User: The target is small ribosomal subunit protein bS6: MRHYEVMVILDPDLEERAVSPLIETFLAVVRNGGGKVEKVDTWGRRRLSYEINKKPEGIYSVIDINATPDVVKELDRQLNLNESVLRTKVLRPETH

The starting binder is a nanobody, numbered sequentially along its chain: EVQLVESGGGLVQAGGSLRLSCVASGIIISNNVMAWYRQPPGNERDWVATIYRELTGYADSVKGRFTVSRDNAKNTLYLQMNSLEPEDTATYYCWDLKHNIWGQGTLVTVSS

All structures and effects here are computed, with each outcome resting on a prediction of the interface rather than a measurement.

Does changing the binder's tyrosine 52 to phenylalanine and glycine 57 to lysine, both in CDR2, bring about stronger binding than the starting baseline?

Advisor: No, predicted binding weakens sharply. In the baseline, Tyr52 rests against the target's Phe26, and Gly57 grazes its Thr25. The mutant has no reliable bound arrangement. A long, charged lysine may not fit so near the target's helix, but the two changes cannot be separated here.

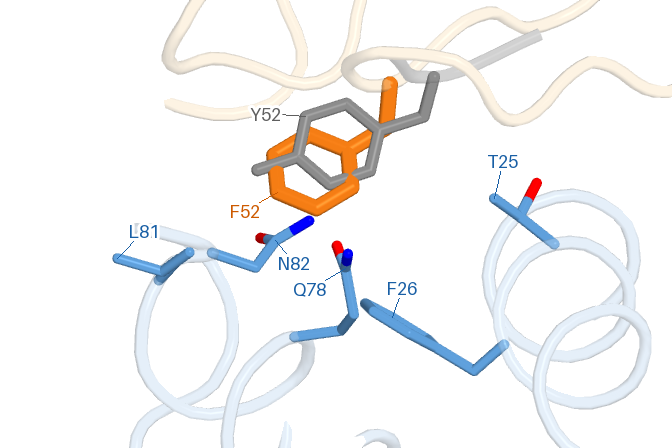
Tyrosine 52 to phenylalanine, with the old side chain gray, the new one orange, and target residues Thr25, Phe26, Gln78, Leu81 and Asn82 blue. These views use one predicted model apiece and draw its polar contacts as dashes; the text counts only contacts that most of the models share.

User: In the model, does changing threonine 50 to valine in CDR2 and lysine 98 to serine in CDR3 tighten or loosen the complex?

Advisor: Neither; the modelled complex is about as tight, so the baseline stays. Valine keeps threonine's contact with the target's Thr25 and adds Pro21. Serine gives up lysine's salt bridge to the target's Glu83 and finds no lasting partner. Gains and losses may cancel, though neighbouring contacts shift too.

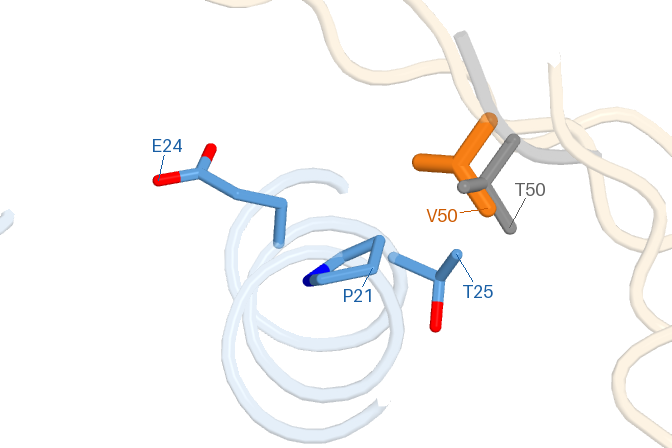
Threonine 50 to valine, with target residues Pro21, Glu24 and Thr25.

User: Is binding lost on changing tyrosine 52 to glutamate?

Advisor: Yes, predicted binding declines steeply, and the model cannot place the binder with confidence. Glutamate replaces the ring that lay against the target's Phe26 with a negative charge, probably a poor match for that hydrophobic surface. Tyr52 stays.

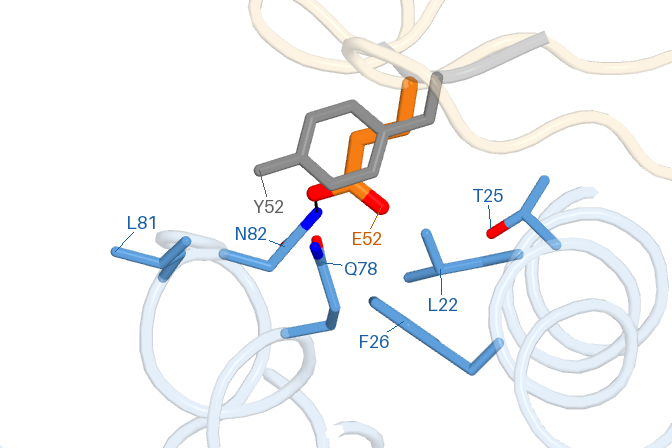
Tyrosine 52 to glutamate, with target residues including Leu22, Phe26, Leu81 and Asn82.

User: What does changing valine 33 to alanine, in CDR1, do to affinity?

Advisor: Nothing meaningful; predicted affinity holds steady and the baseline stands. Valine nestles against the target's Leu22, which the shorter alanine only brushes. Meanwhile the binder's Leu97 moves from target Leu14 to Ala18. Valine's full bulk seems dispensable.

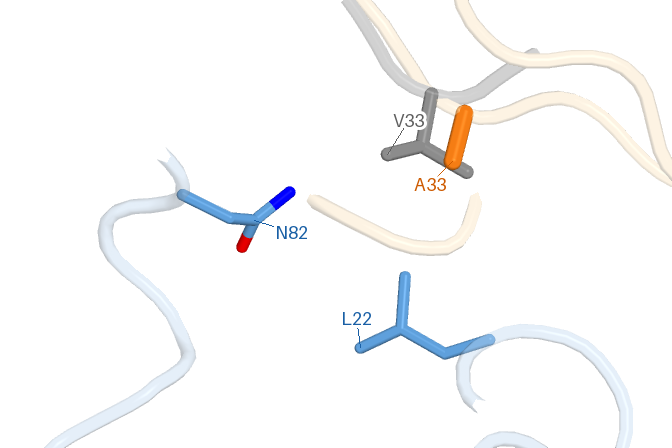
Valine 33 to alanine, with target residues Leu22 and Asn82.

User: Predict which way affinity shifts on changing tyrosine 52 to phenylalanine and, in CDR3, leucine 97 to tryptophan.

Advisor: Downward; predicted affinity drops a long way. The baseline sets Tyr52 against the target's Phe26 and Leu97 against its Leu14, while the mutant yields no dependable complex. Tryptophan may be too bulky there, but neither change is isolated. Both are discarded.

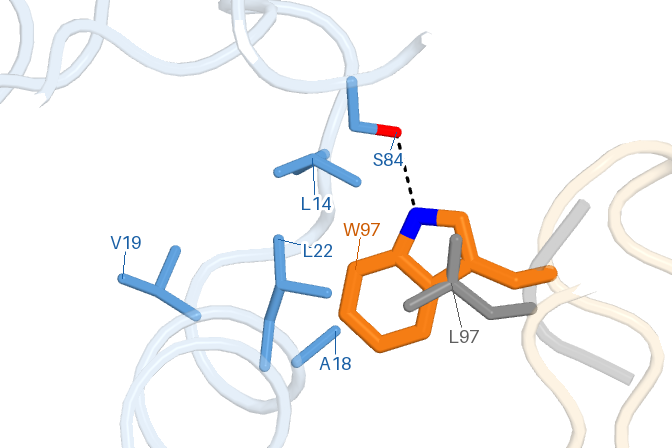
Leucine 97 to tryptophan, with target residues Leu14, Ala18, Val19, Leu22 and Ser84.

User: Does changing threonine 56 to tyrosine, in CDR2, give stronger binding?

Advisor: No; predicted binding roughly matches the baseline, which is retained. Both side chains only skim the target's Thr25 and Ala28, so the added ring appears to find little to grip.

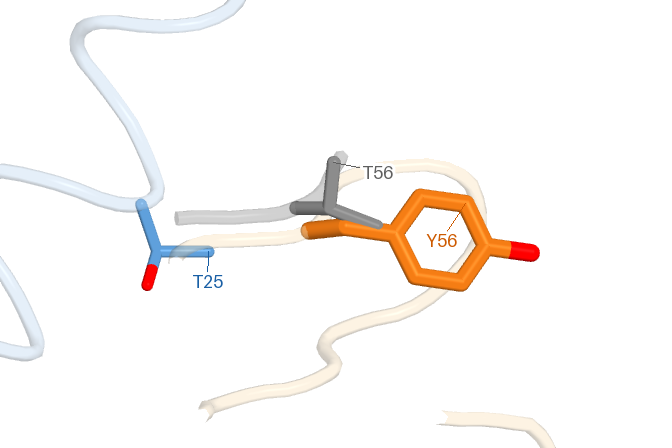
Threonine 56 to tyrosine, with target residue Thr25.

User: Does changing threonine 50 to phenylalanine and tyrosine 52 to tryptophan tighten or loosen the modelled complex?

Advisor: It loosens the modelled complex greatly, leaving no trustworthy placement. The original residues meet the target's Thr25 and Phe26, neighbours on one helix. Enlarging both may crowd that helix, though either change could be responsible. The baseline remains.

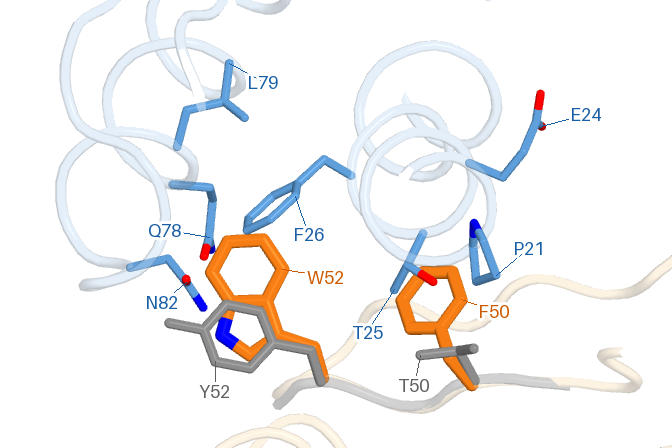
Threonine 50 to phenylalanine and tyrosine 52 to tryptophan, laid onto the baseline's pose, with target residues including Pro21, Thr25, Phe26 and Asn82.

User: Is binding lost on changing tyrosine 52 to phenylalanine and, in CDR3, histidine 99 to arginine?

Advisor: No, predicted binding is gained, and this mutant becomes the baseline. Phe52 keeps tyrosine's contact with the target's Phe26 and also reaches Leu81 and Asn82. Position 99 has no stable partner before or after, while the binder's Leu97 trades target Leu14 for Ala18.

Shedding the hydroxyl may let the ring settle better, but neither change earns the credit alone. The result does suggest that Lys57 and Trp97 were the trouble in the earlier Phe52 mutants.

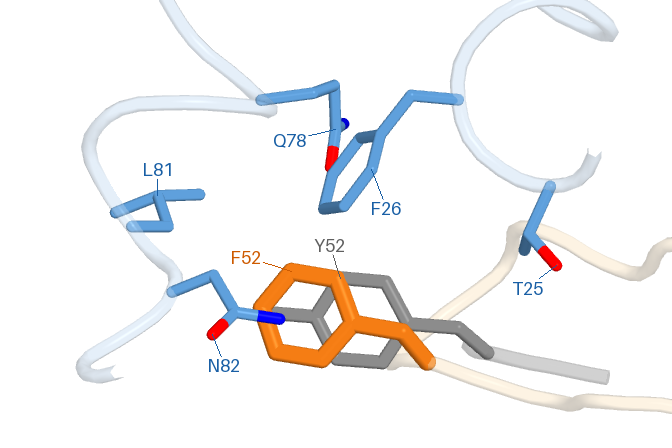
Tyrosine 52 to phenylalanine, with target residues Thr25, Phe26, Gln78, Leu81 and Asn82.

User: What does changing glycine 57 to alanine do to affinity?

Advisor: It raises predicted affinity, and Ala57 joins the baseline. Where glycine hardly reached the target's Thr25, alanine sits against both Glu24 and Thr25. A methyl group plausibly fills a small gap beside the helix, one that lysine might overfill.

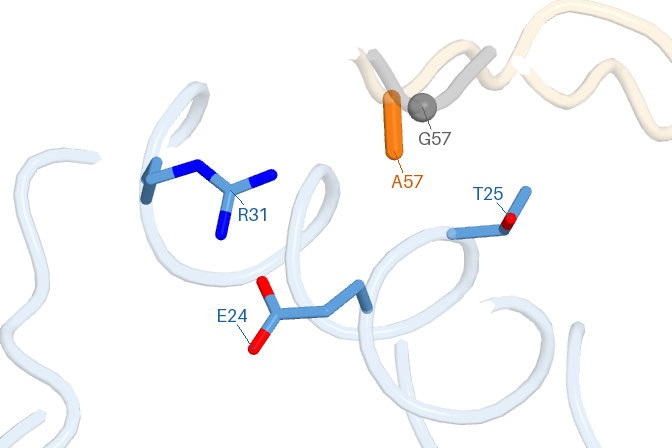
Glycine 57 to alanine, with target residues Glu24, Thr25 and Arg31.

User: Which way should affinity shift on changing asparagine 100 to leucine, in CDR3?

Advisor: Downward; affinity is expected to drop, so Asn100 stays. Asparagine both touches and hydrogen-bonds to Glu15 in a target loop. Leucine keeps the touch but cannot form the bond, which likely explains the loss.

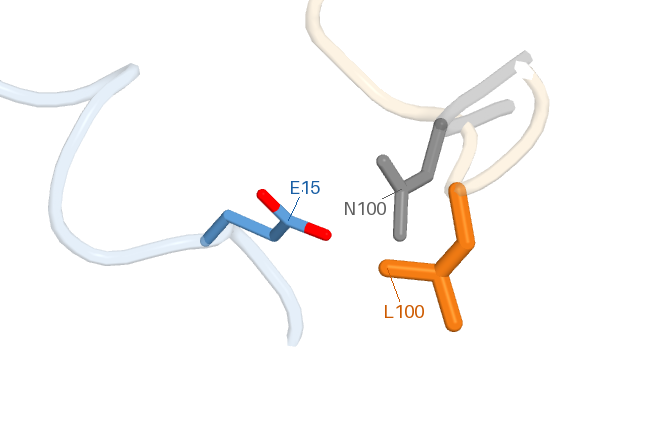
Asparagine 100 to leucine, with target residue Glu15.

User: Does changing glutamate 54 to aspartate, in CDR2, strengthen binding?

Advisor: No; computed binding is about level with the baseline, which keeps Glu54. Glutamate hydrogen-bonds to the target's Gln78 but lies near the like-charged Glu74. The shorter aspartate engages neither, perhaps giving up an attraction and a repulsion together.

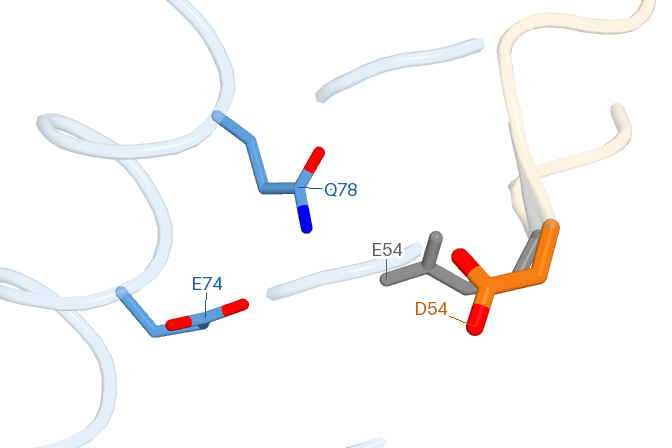
Glutamate 54 to aspartate, with target residues Glu74 and Gln78.

User: Does changing valine 33 to threonine tighten or loosen the modelled complex?

Advisor: It tightens the modelled complex considerably, making this mutant the baseline. Threonine has much the same shape as valine and still rests on the target's Leu22, but it adds a hydrogen bond to Asn82. The binder's Arg99 also gains a salt bridge to the target's Glu83.

Since alanine made little difference here, the benefit probably comes from the hydroxyl, which suits a spot between a hydrophobic residue and a polar loop.

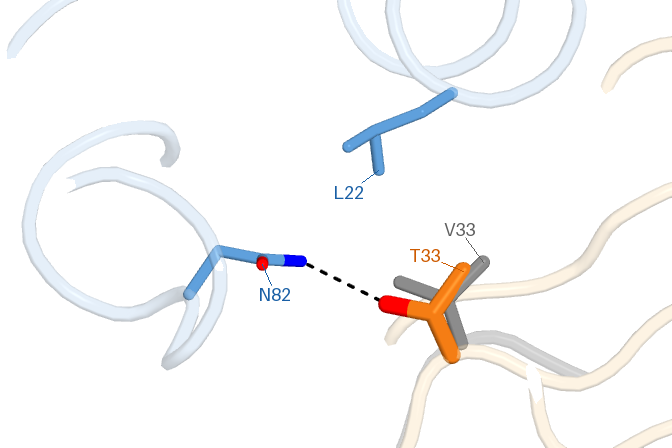
Valine 33 to threonine, with target residues Leu22 and Asn82.

User: Is binding lost on changing arginine 53 to threonine, in CDR2?

Advisor: No, predicted binding is preserved, and the baseline is unchanged. Both residues hydrogen-bond to the target's Gln78. Threonine trades arginine's contact with target Leu81 for closer packing on Gln78, and removes a positive charge near target Arg77. These effects may balance.

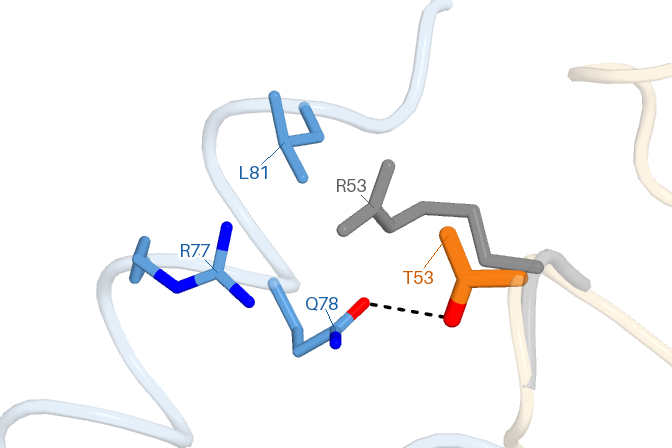
Arginine 53 to threonine, with target residues Arg77, Gln78 and Leu81.

User: What does changing leucine 97 to glycine do to affinity?

Advisor: It lowers predicted affinity, so Leu97 is kept. Leucine covers the target's Ala18, whereas glycine makes no lasting contact. The binder's Thr33 also slips off target Leu22, its Trp95 leaves Glu15, and its Arg53 loses the bond to Gln78, although its Lys98 gains a salt bridge to Glu83. Leucine may help seat the surrounding interface, and glycine may also make the loop floppier.

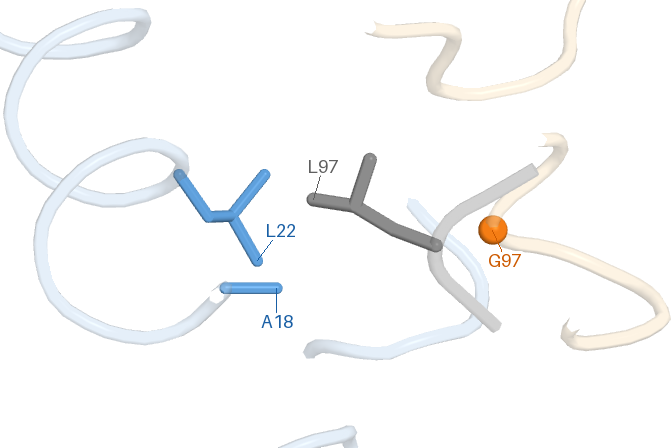
Leucine 97 to glycine, with target residues Ala18 and Leu22.

User: Predict the direction of the affinity shift on changing phenylalanine 52 to histidine and arginine 99 to asparagine.

Advisor: Downward; predicted affinity falls heavily, and neither change is kept. His52 touches and hydrogen-bonds to the target's Asn82 but gives up phenylalanine's contacts with Phe26 and Leu81. Asn99 loses arginine's salt bridge to target Glu83, and the binder's Lys98 switches its own bridge from Asp11 to Glu83. Lost hydrophobic packing and lost charge pairing could both contribute.

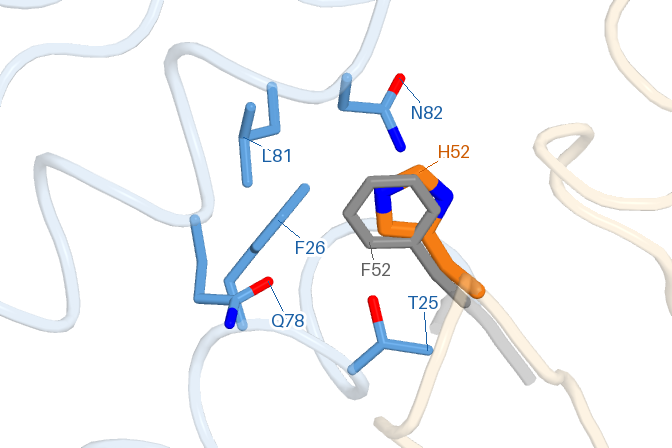
Phenylalanine 52 to histidine, with target residues Thr25, Phe26, Gln78, Leu81 and Asn82.

User: Does changing leucine 55 to phenylalanine, in CDR2, bring about stronger binding?

Advisor: No; predicted binding is on a par with the baseline, so Leu55 stays. Both residues contact the target's Val29 and Gln78, with phenylalanine exchanging Phe26 for Ala28. Next door, the binder's Glu54 loses its bond to target Gln78 but also moves clear of Glu74. This patch seems to accept either hydrophobic shape.

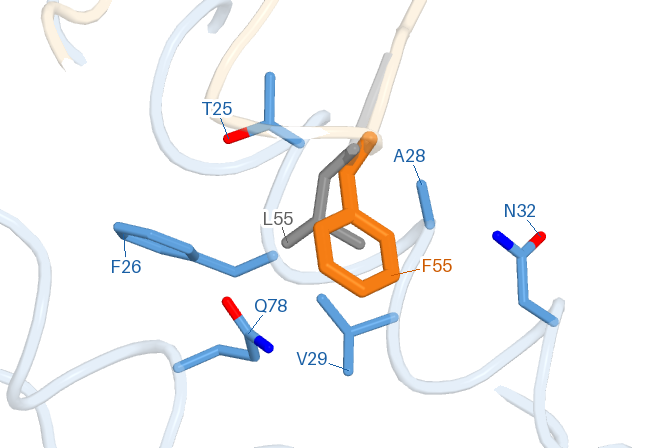
Leucine 55 to phenylalanine, with target residues including Phe26, Ala28, Val29 and Gln78.

User: Which design is best overall, and what does this target want from a binder?

Advisor: The best carries valine 33 to threonine, tyrosine 52 to phenylalanine, glycine 57 to alanine and histidine 99 to arginine. It is predicted to bind far better than the start, with a confidently modelled interface: EVQLVESGGGLVQAGGSLRLSCVASGIIISNNTMAWYRQPPGNERDWVATIFRELTAYADSVKGRFTVSRDNAKNTLYLQMNSLEPEDTATYYCWDLKRNIWGQGTLVTVSS

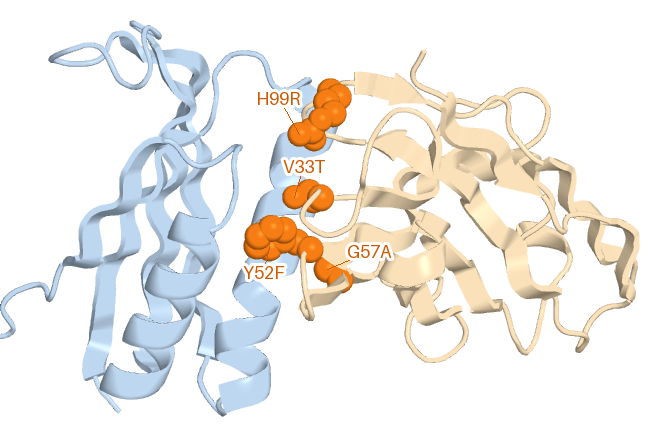
The whole final complex, with the target pale blue, the binder pale orange, and the side chains that differ from the start as orange spheres.

The predictions favor close, modestly sized packing along the target's helices. On the binder, that means phenylalanine at 52 against target Phe26 and Leu81, alanine at 57 against Glu24 and Thr25, leucine at 97 over Ala18, threonine or valine at 50, and leucine or phenylalanine at 55. The binder's Tyr37, Trp47, Trp95 and Trp102 cover the target's stretch from Glu15 to Pro21, though their importance is untested.

At the target's loops, the predictions favor polar partners from the binder: threonine at 33 for target Asn82, and asparagine at 100 for Glu15. The binder's Lys98 and Arg99 pair with target Asp11 and Glu83, but neither is tested alone. Binder positions 53, 54 and 56 tolerate the changes tried.

The predictions argue against glutamate at binder position 52, glycine at 97 and leucine at 100. Lysine at 57, tryptophan at 97, phenylalanine at 50, tryptophan or histidine at 52, and asparagine at 99 also warrant caution, although each fares badly only as part of a double change.